User: The target is the Ehrlichia iron donor protein CyaY: MSNSLCISDFQSLSYNLLNTLTEMIDKVDIDGVLECENYDGVVKISDSQGNVYVINKHEPSMQIWIASPISGSVRFSYDESSNTWISDKNDELFDFLRSEIRILFDIVI

The starting design is a 73-residue minibinder: SEEEKEKRADTLFIQAIAFNRLRAEGGDDAPELRKFLREVVKDYNFSLTDEEADKIADEVVEEYKKKKAEQAQ

This is the structural model for those sequences.
Amino acid sequence: MSNSLCISDFQSLSYNLLNTLTEMIDKVDIDGVLECENYDGVVKISDSQGNVYVINKHEPSMQIWIASPISGSVRFSYDESSNTWISDKNDELFDFLRSEIRILFDIVI
Amino acid sequence: SEEEKEKRADTLFIQAIAFNRLRAEGGDDAPELRKFLREVVKDYNFSLTDEEADKIADEVVEEYKKKKAEQAQ
Repeated sequence: MSNSLCISDFQSLSYNLLNTLTEMIDKVDIDGVLECENYDGVVKISDSQGNVYVINKHEPSMQIWIASPISGSVRFSYDESSNTWISDKNDELFDFLRSEIRILFDIVI
Repeated sequence: SEEEKEKRADTLFIQAIAFNRLRAEGGDDAPELRKFLREVVKDYNFSLTDEEADKIADEVVEEYKKKKAEQAQ
């Protein structure tokens, strides 16, 4: 069942997610228009225009929380059947970020 | 410590929400931002006090003003 995720699984999955996001952004931000920082469980993405994303793990709920300048606060839970992070609106996390980062920064991840 | 890491993460998240709120509204009203952040902390059950949320709101207003002044040059 999808609710059998334990905290240690969450910690491993979230660590991998945050590192993957950081690597993807660093790879595609050729012009260096984004500042991407990873603070051991928190990723902050910002530009000089004042746009800020914060992506962090929320251990009490075993969710990934994203503060978005477009969507506000969005929360993603790990879906074991698809092995992806899914929001309340059934959006996949990478698709969500890919869409917004393209809109705000004209960067394709 | 794990508690310190959690508090830093909560602070960064709240700072982003606050900054995005000011950008969206085009304002720098510290009392209104304080009220908003206290509600966010309560609604999301962050490990921050009202006093800590107020301090974050004040600091975000100052950072917002500073960035606005730099862009005007």

What is the site like?

Reply: It is mostly a face of beta strands, including target Val42, Val52, Val54, Trp65, Ala67 and Arg75, with Asp40, Gln49 and Pro69 in adjoining loops. Structures and outcomes here are computed rather than measured, with each outcome reflecting how a structure predictor rates the variant's interface.

User: The first step changes binder Tyr44 to Asn. What happens?

Reply: It scores above the start and is carried forward. The starting design has no reliable placement on the target, whereas Asn44, in helix 2, rests against target Trp65 and hydrogen-bonds to target Arg75.

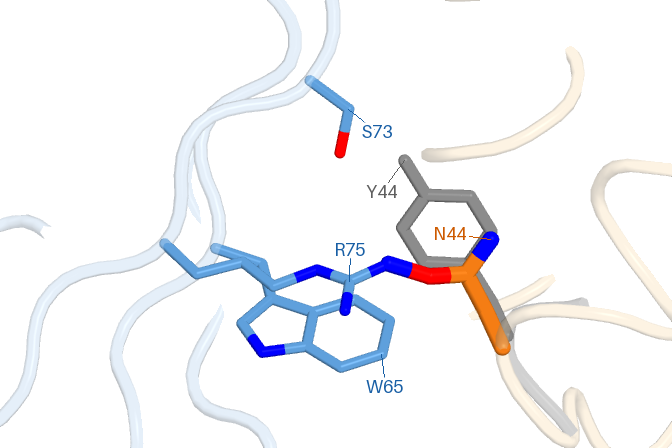
Tyr44 to Asn, with the old side chain gray, the new one orange, and target Trp65, Ser73 and Arg75 blue. Here and below, any dashes link polar atoms that lie close in one sampled model; the text counts only contacts that most of the models share.

User: What about Arg23 to Pro, Gly26 to Ala and Asn44 back to Tyr?

Reply: That underperforms the best design so far in silico and is dropped. Binder Arg23 had touched target Gly50 and hydrogen-bonded to Asn51, while the binder's loop residue Gly26 had no steady partner. Now the placement is uncertain. Proline may distort helix 1, but the reversion could also be responsible.

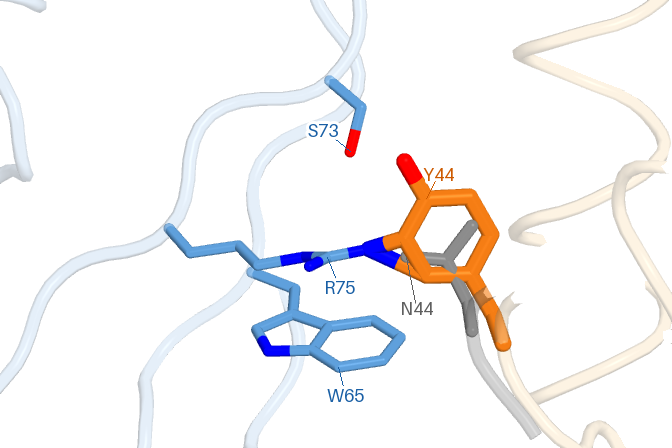
Asn44 to Tyr beside target Trp65, Ser73 and Arg75.

User: And Ala9 to Phe, Phe19 to Ile and Asn20 to Val, all in helix 1?

Reply: This scores far below and is discarded. Previously, binder Ala9 grazed target Val42 and Asn56, Phe19 lay against target Gly50, and Asn20 hydrogen-bonded to the backbone of target Val52. No dependable pose remains. Valine's side chain cannot make that bond, which is one possible cause.

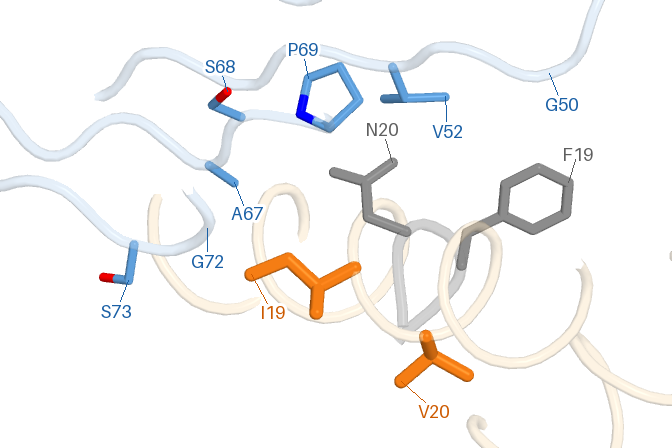
Asn20 to Val and Phe19 to Ile, overlaid on the earlier pose near target Gly50, Val52 and Pro69.

User: Arg23 to Lys alone?

Reply: It scores about level, so arginine stays. Lysine keeps the positive charge and the hydrogen bond to target Asn51, giving up contact with target Gly50 at little apparent cost.

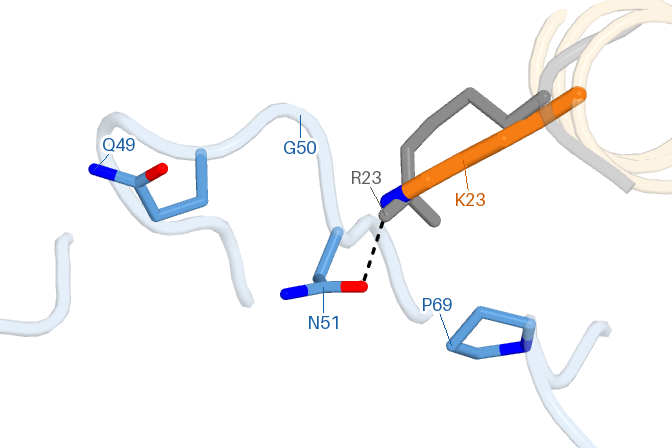
Arg23 to Lys near target Gly50 and Asn51.

User: Glu6 to Leu, in helix 1?

Reply: The result is essentially a tie, and the edit is not kept. Glutamate only brushed target Pro60, and leucine finds no lasting partner. Binder Phe19 also loses contact with target Gly50.

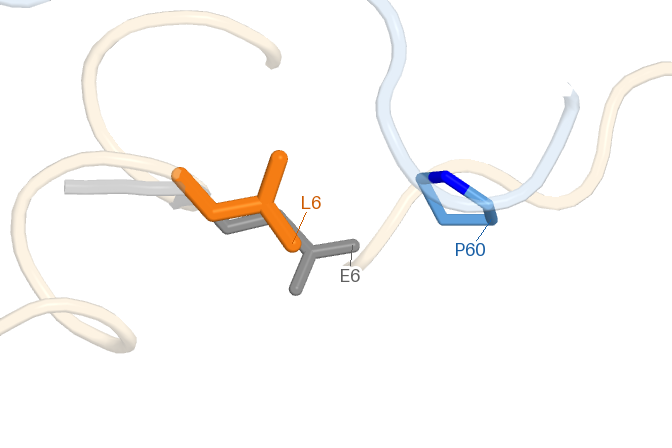
Glu6 to Leu near target Pro60.

User: Lys67 to Phe, in helix 3?

Reply: It outperforms the best design so far in silico and joins Asn44. Lysine had no stable contact, while phenylalanine lies against target Gln49 and Gly50. Glycine leaves the backbone exposed, which plausibly suits a flat ring.

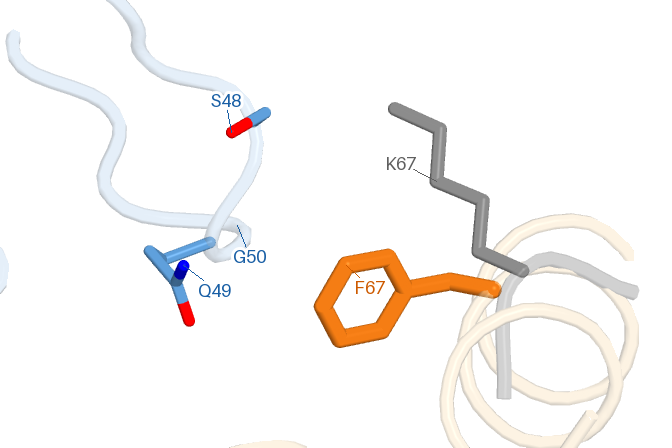
Lys67 to Phe beside target Gln49 and Gly50.

User: Lys5 to Glu, Phe19 to Asp and Arg23 to Thr?

Reply: Together they score far below, and none is kept. Binder position 5 loses its salt bridge to target Asp40, and Asp19 only skims target Gly50 and Val52. Binder Thr23 hydrogen-bonds to the backbone of target Gly50, replacing arginine's bonds to Gln49 and Asn51. Both the charge reversal and the missing ring may contribute.

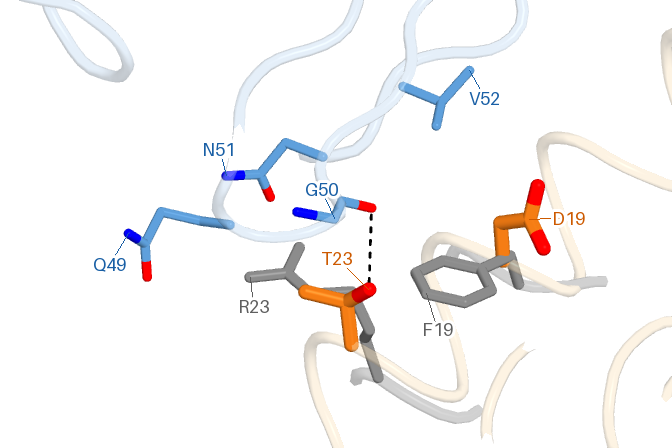
Arg23 to Thr and Phe19 to Asp near target Gln49, Gly50, Asn51 and Val52.

User: Ala9 to Gln, Leu12 to Tyr and Ile17 to Trp?

Reply: This helix 1 set underperforms in silico and is left behind. Binder Gln9 gains a hydrogen bond to the backbone of target Asp40, and position 12 moves from target Tyr39 to Val42. Binder Trp17 keeps isoleucine's contact with target Ser73 but loses Ala67. The larger rings may fit poorly, though the contacts do not settle it.

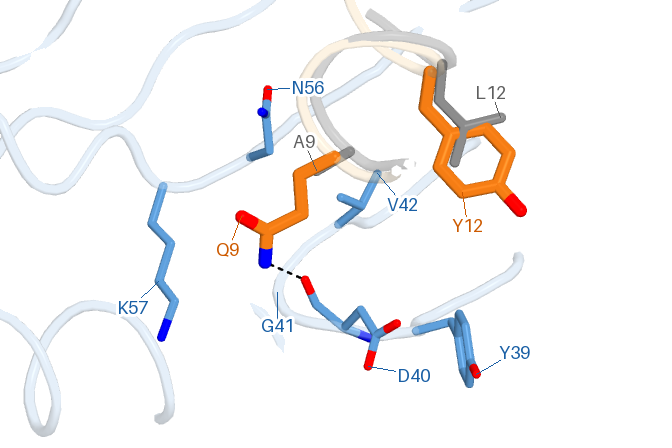
Ala9 to Gln and Leu12 to Tyr near target Tyr39, Asp40 and Val42.

User: Ala9 to Ile, Leu12 to Ala and Phe13 to Ala?

Reply: The variant scores far below and is dropped. It cannot be placed with confidence. Binder Leu12 had touched target Tyr39, and Phe13 had covered target Val54, Trp65, Ile66 and Ala67. Stripping away that hydrophobic surface probably hurts, although Ile9 might also crowd the interface.

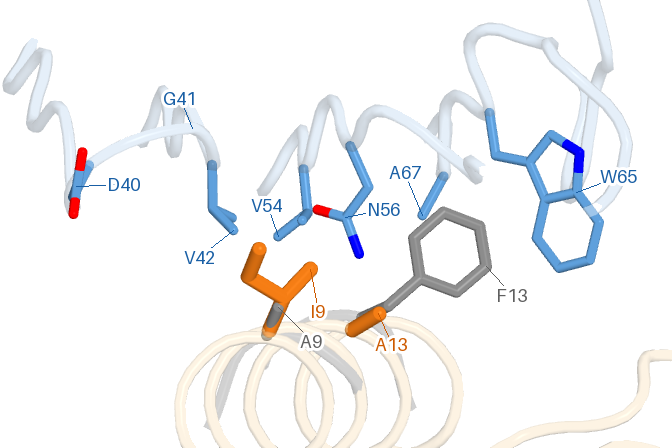
Phe13 to Ala and Ala9 to Ile, overlaid on the earlier pose near target Val42, Val54 and Trp65.

User: Arg23 to Tyr with Asn44 to Gln?

Reply: The pair underperforms by a wide margin in silico, so neither stays. The old side chains hydrogen-bonded to target Gln49, Asn51 and Arg75. With no trustworthy new pose, the blame cannot be divided.

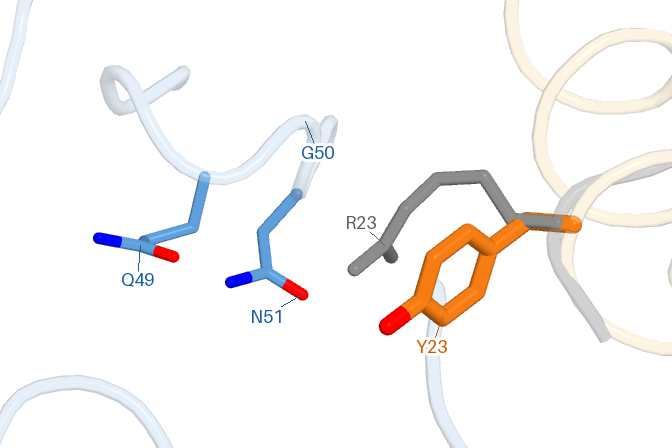
Arg23 to Tyr, overlaid on the earlier pose near target Gln49, Gly50 and Asn51.

User: Phe67 to His?

Reply: Histidine scores below phenylalanine, which stays. It still touches target Gln49 and adds a hydrogen bond to its backbone, but loses target Gly50. Nonpolar coverage seems to matter more here than the extra bond.

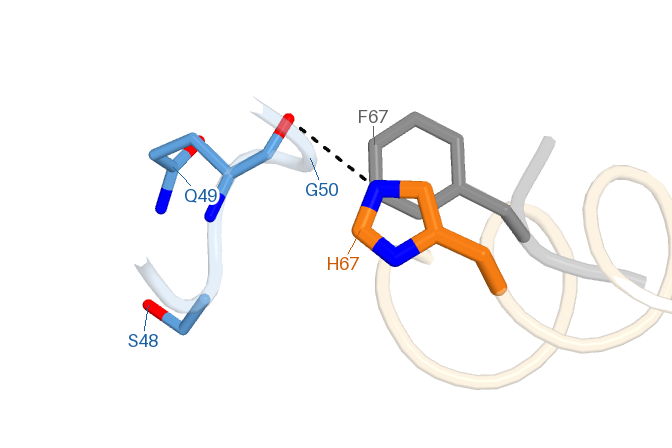
Phe67 to His beside target Gln49 and Gly50.

User: Leu12 to Val with Arg23 to Lys?

Reply: This step scores above the best design so far, and both edits carry forward. Binder Val12 trades target Tyr39 for Val42 and Val54. Binder Lys23 retains the contacts with target Gln49 and Gly50 but not Asn51, and binder Lys5 loses its salt bridge. Lysine's earlier tie suggests that valine's fit on the hydrophobic strands helps, but that tie came in a different background.

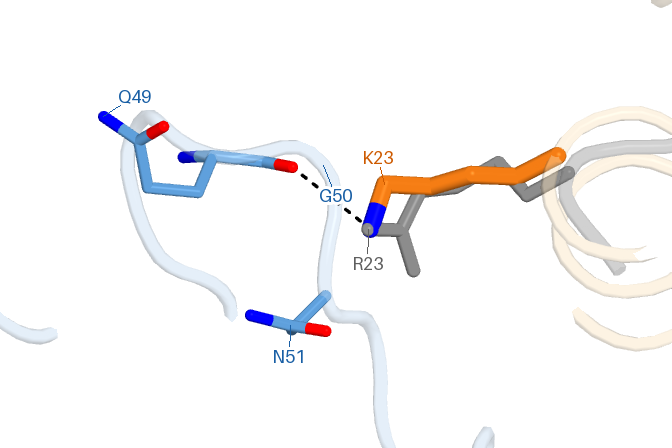
Arg23 to Lys near target Gln49, Gly50 and Asn51.

User: Val12 back to Leu, with Ile17 to Asp?

Reply: It underperforms in silico and is set aside. Leucine touches target Val42 but not Val54, and aspartate hardly reaches target Ala67, where isoleucine had rested. A charge may suit that nonpolar spot poorly, though either edit could matter.

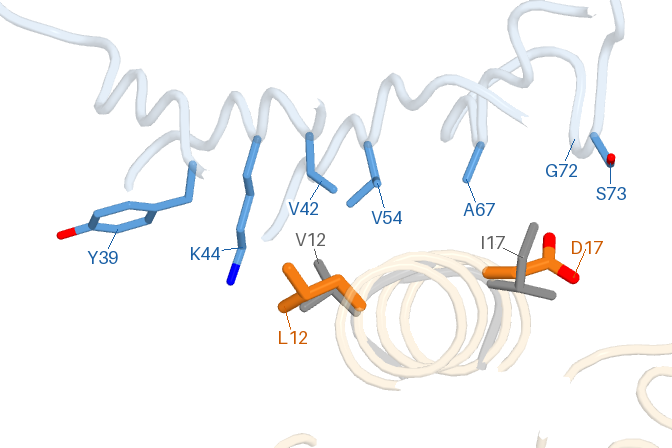
Val12 to Leu and Ile17 to Asp near target Val42, Val54 and Ala67.

User: Ile14 to Leu, Phe19 to Trp and Asn44 to Trp?

Reply: These score above the best design so far, and all are kept. Binder position 14 has no steady contact either way. Where phenylalanine simply touched target Gly50, Trp19 hydrogen-bonds to its backbone and reaches target Val52, as an indole offers both a donor and a broad face. Binder Trp44 gives up the hydrogen bond to target Arg75 but spreads across Trp65, Ser73, Val74 and Arg75. Wider coverage may explain the gain, though the Tyr44 designs suggest that not every ring will do.

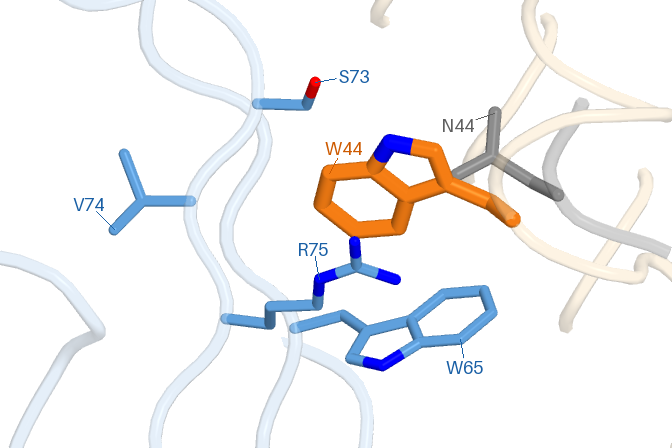
Asn44 to Trp beside target Trp65, Ser73, Val74 and Arg75.

User: Asn20 to Met?

Reply: It scores far below, so asparagine stays. Methionine lies along target Ala67, Ser68 and Pro69 but loses the hydrogen bond to the backbone of target Val52, which binder Trp19 also stops touching. A short polar side chain appears to anchor this region.

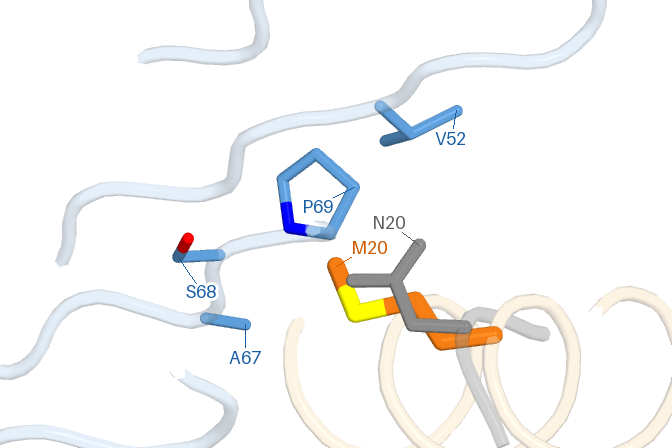
Asn20 to Met near target Val52, Ala67, Ser68 and Pro69.

User: Ala9 to Gln, Asn45 to Gly and Phe46 to Met?

Reply: The combination outperforms the best design so far in silico and is adopted. Binder Gln9 keeps alanine's backbone hydrogen bond to target Asn56, while its longer side chain touches target Val42 and bonds to the backbone of Asp40. In the binder's loop, position 45 still grazes target His58 and position 46 still meets target Trp65. Binder Ile17 regains target Ala67, while Phe13 loses target Val54 and Lys23 its bond to target Gln49. No single edit can take the credit.

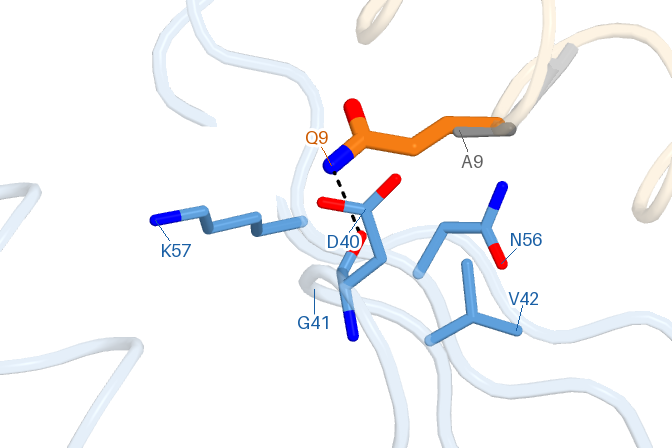
Ala9 to Gln near target Asp40, Val42 and Asn56.

User: Which design is best overall?

Reply: The one from that step, which scores far above the start and has a confidently predicted interface: SEEEKEKRQDTVFLQAIAWNRLKAEGGDDAPELRKFLREVVKDWGMSLTDEEADKIADEVVEEYKKFKAEQAQ

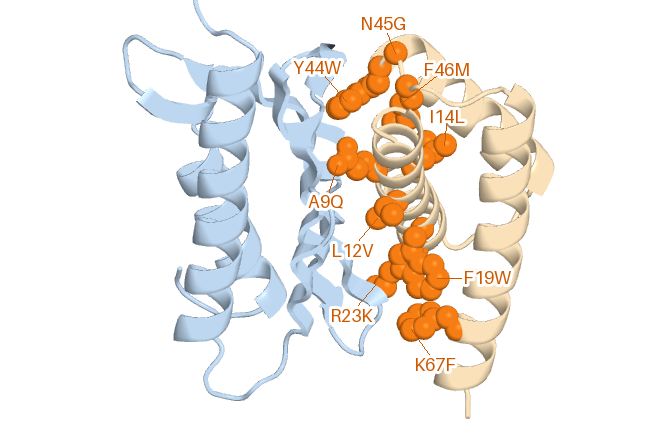
The final complex, with the target pale blue, the binder pale orange and side chains that differ from the start as orange spheres.

User: What does this target want from a binder?

Reply: The predictions favor a helix with a hydrophobic face against the strands: small binder Val12 and Ala16 on target Val54, aromatic Phe13 by target Trp65, and aliphatic Ile17 on target Ala67. Polar residues flank that face. Binder Asn20 bonds to the backbone of target Val52 and Ser68, while binder Gln9 and the positive Lys5 and Arg8 engage target Asp40. Broad side chains cover the edges, with binder Trp19 and Phe67 joining Lys23 around target Gly50, and binder Trp44 and Met46 on target Trp65.

Single edits argue against methionine at binder position 20 and histidine at 67. Less certainly, since these came in combinations, the predictions favor avoiding acids at 5, 17 and 19, alanine at 13, and proline, threonine or tyrosine at 23.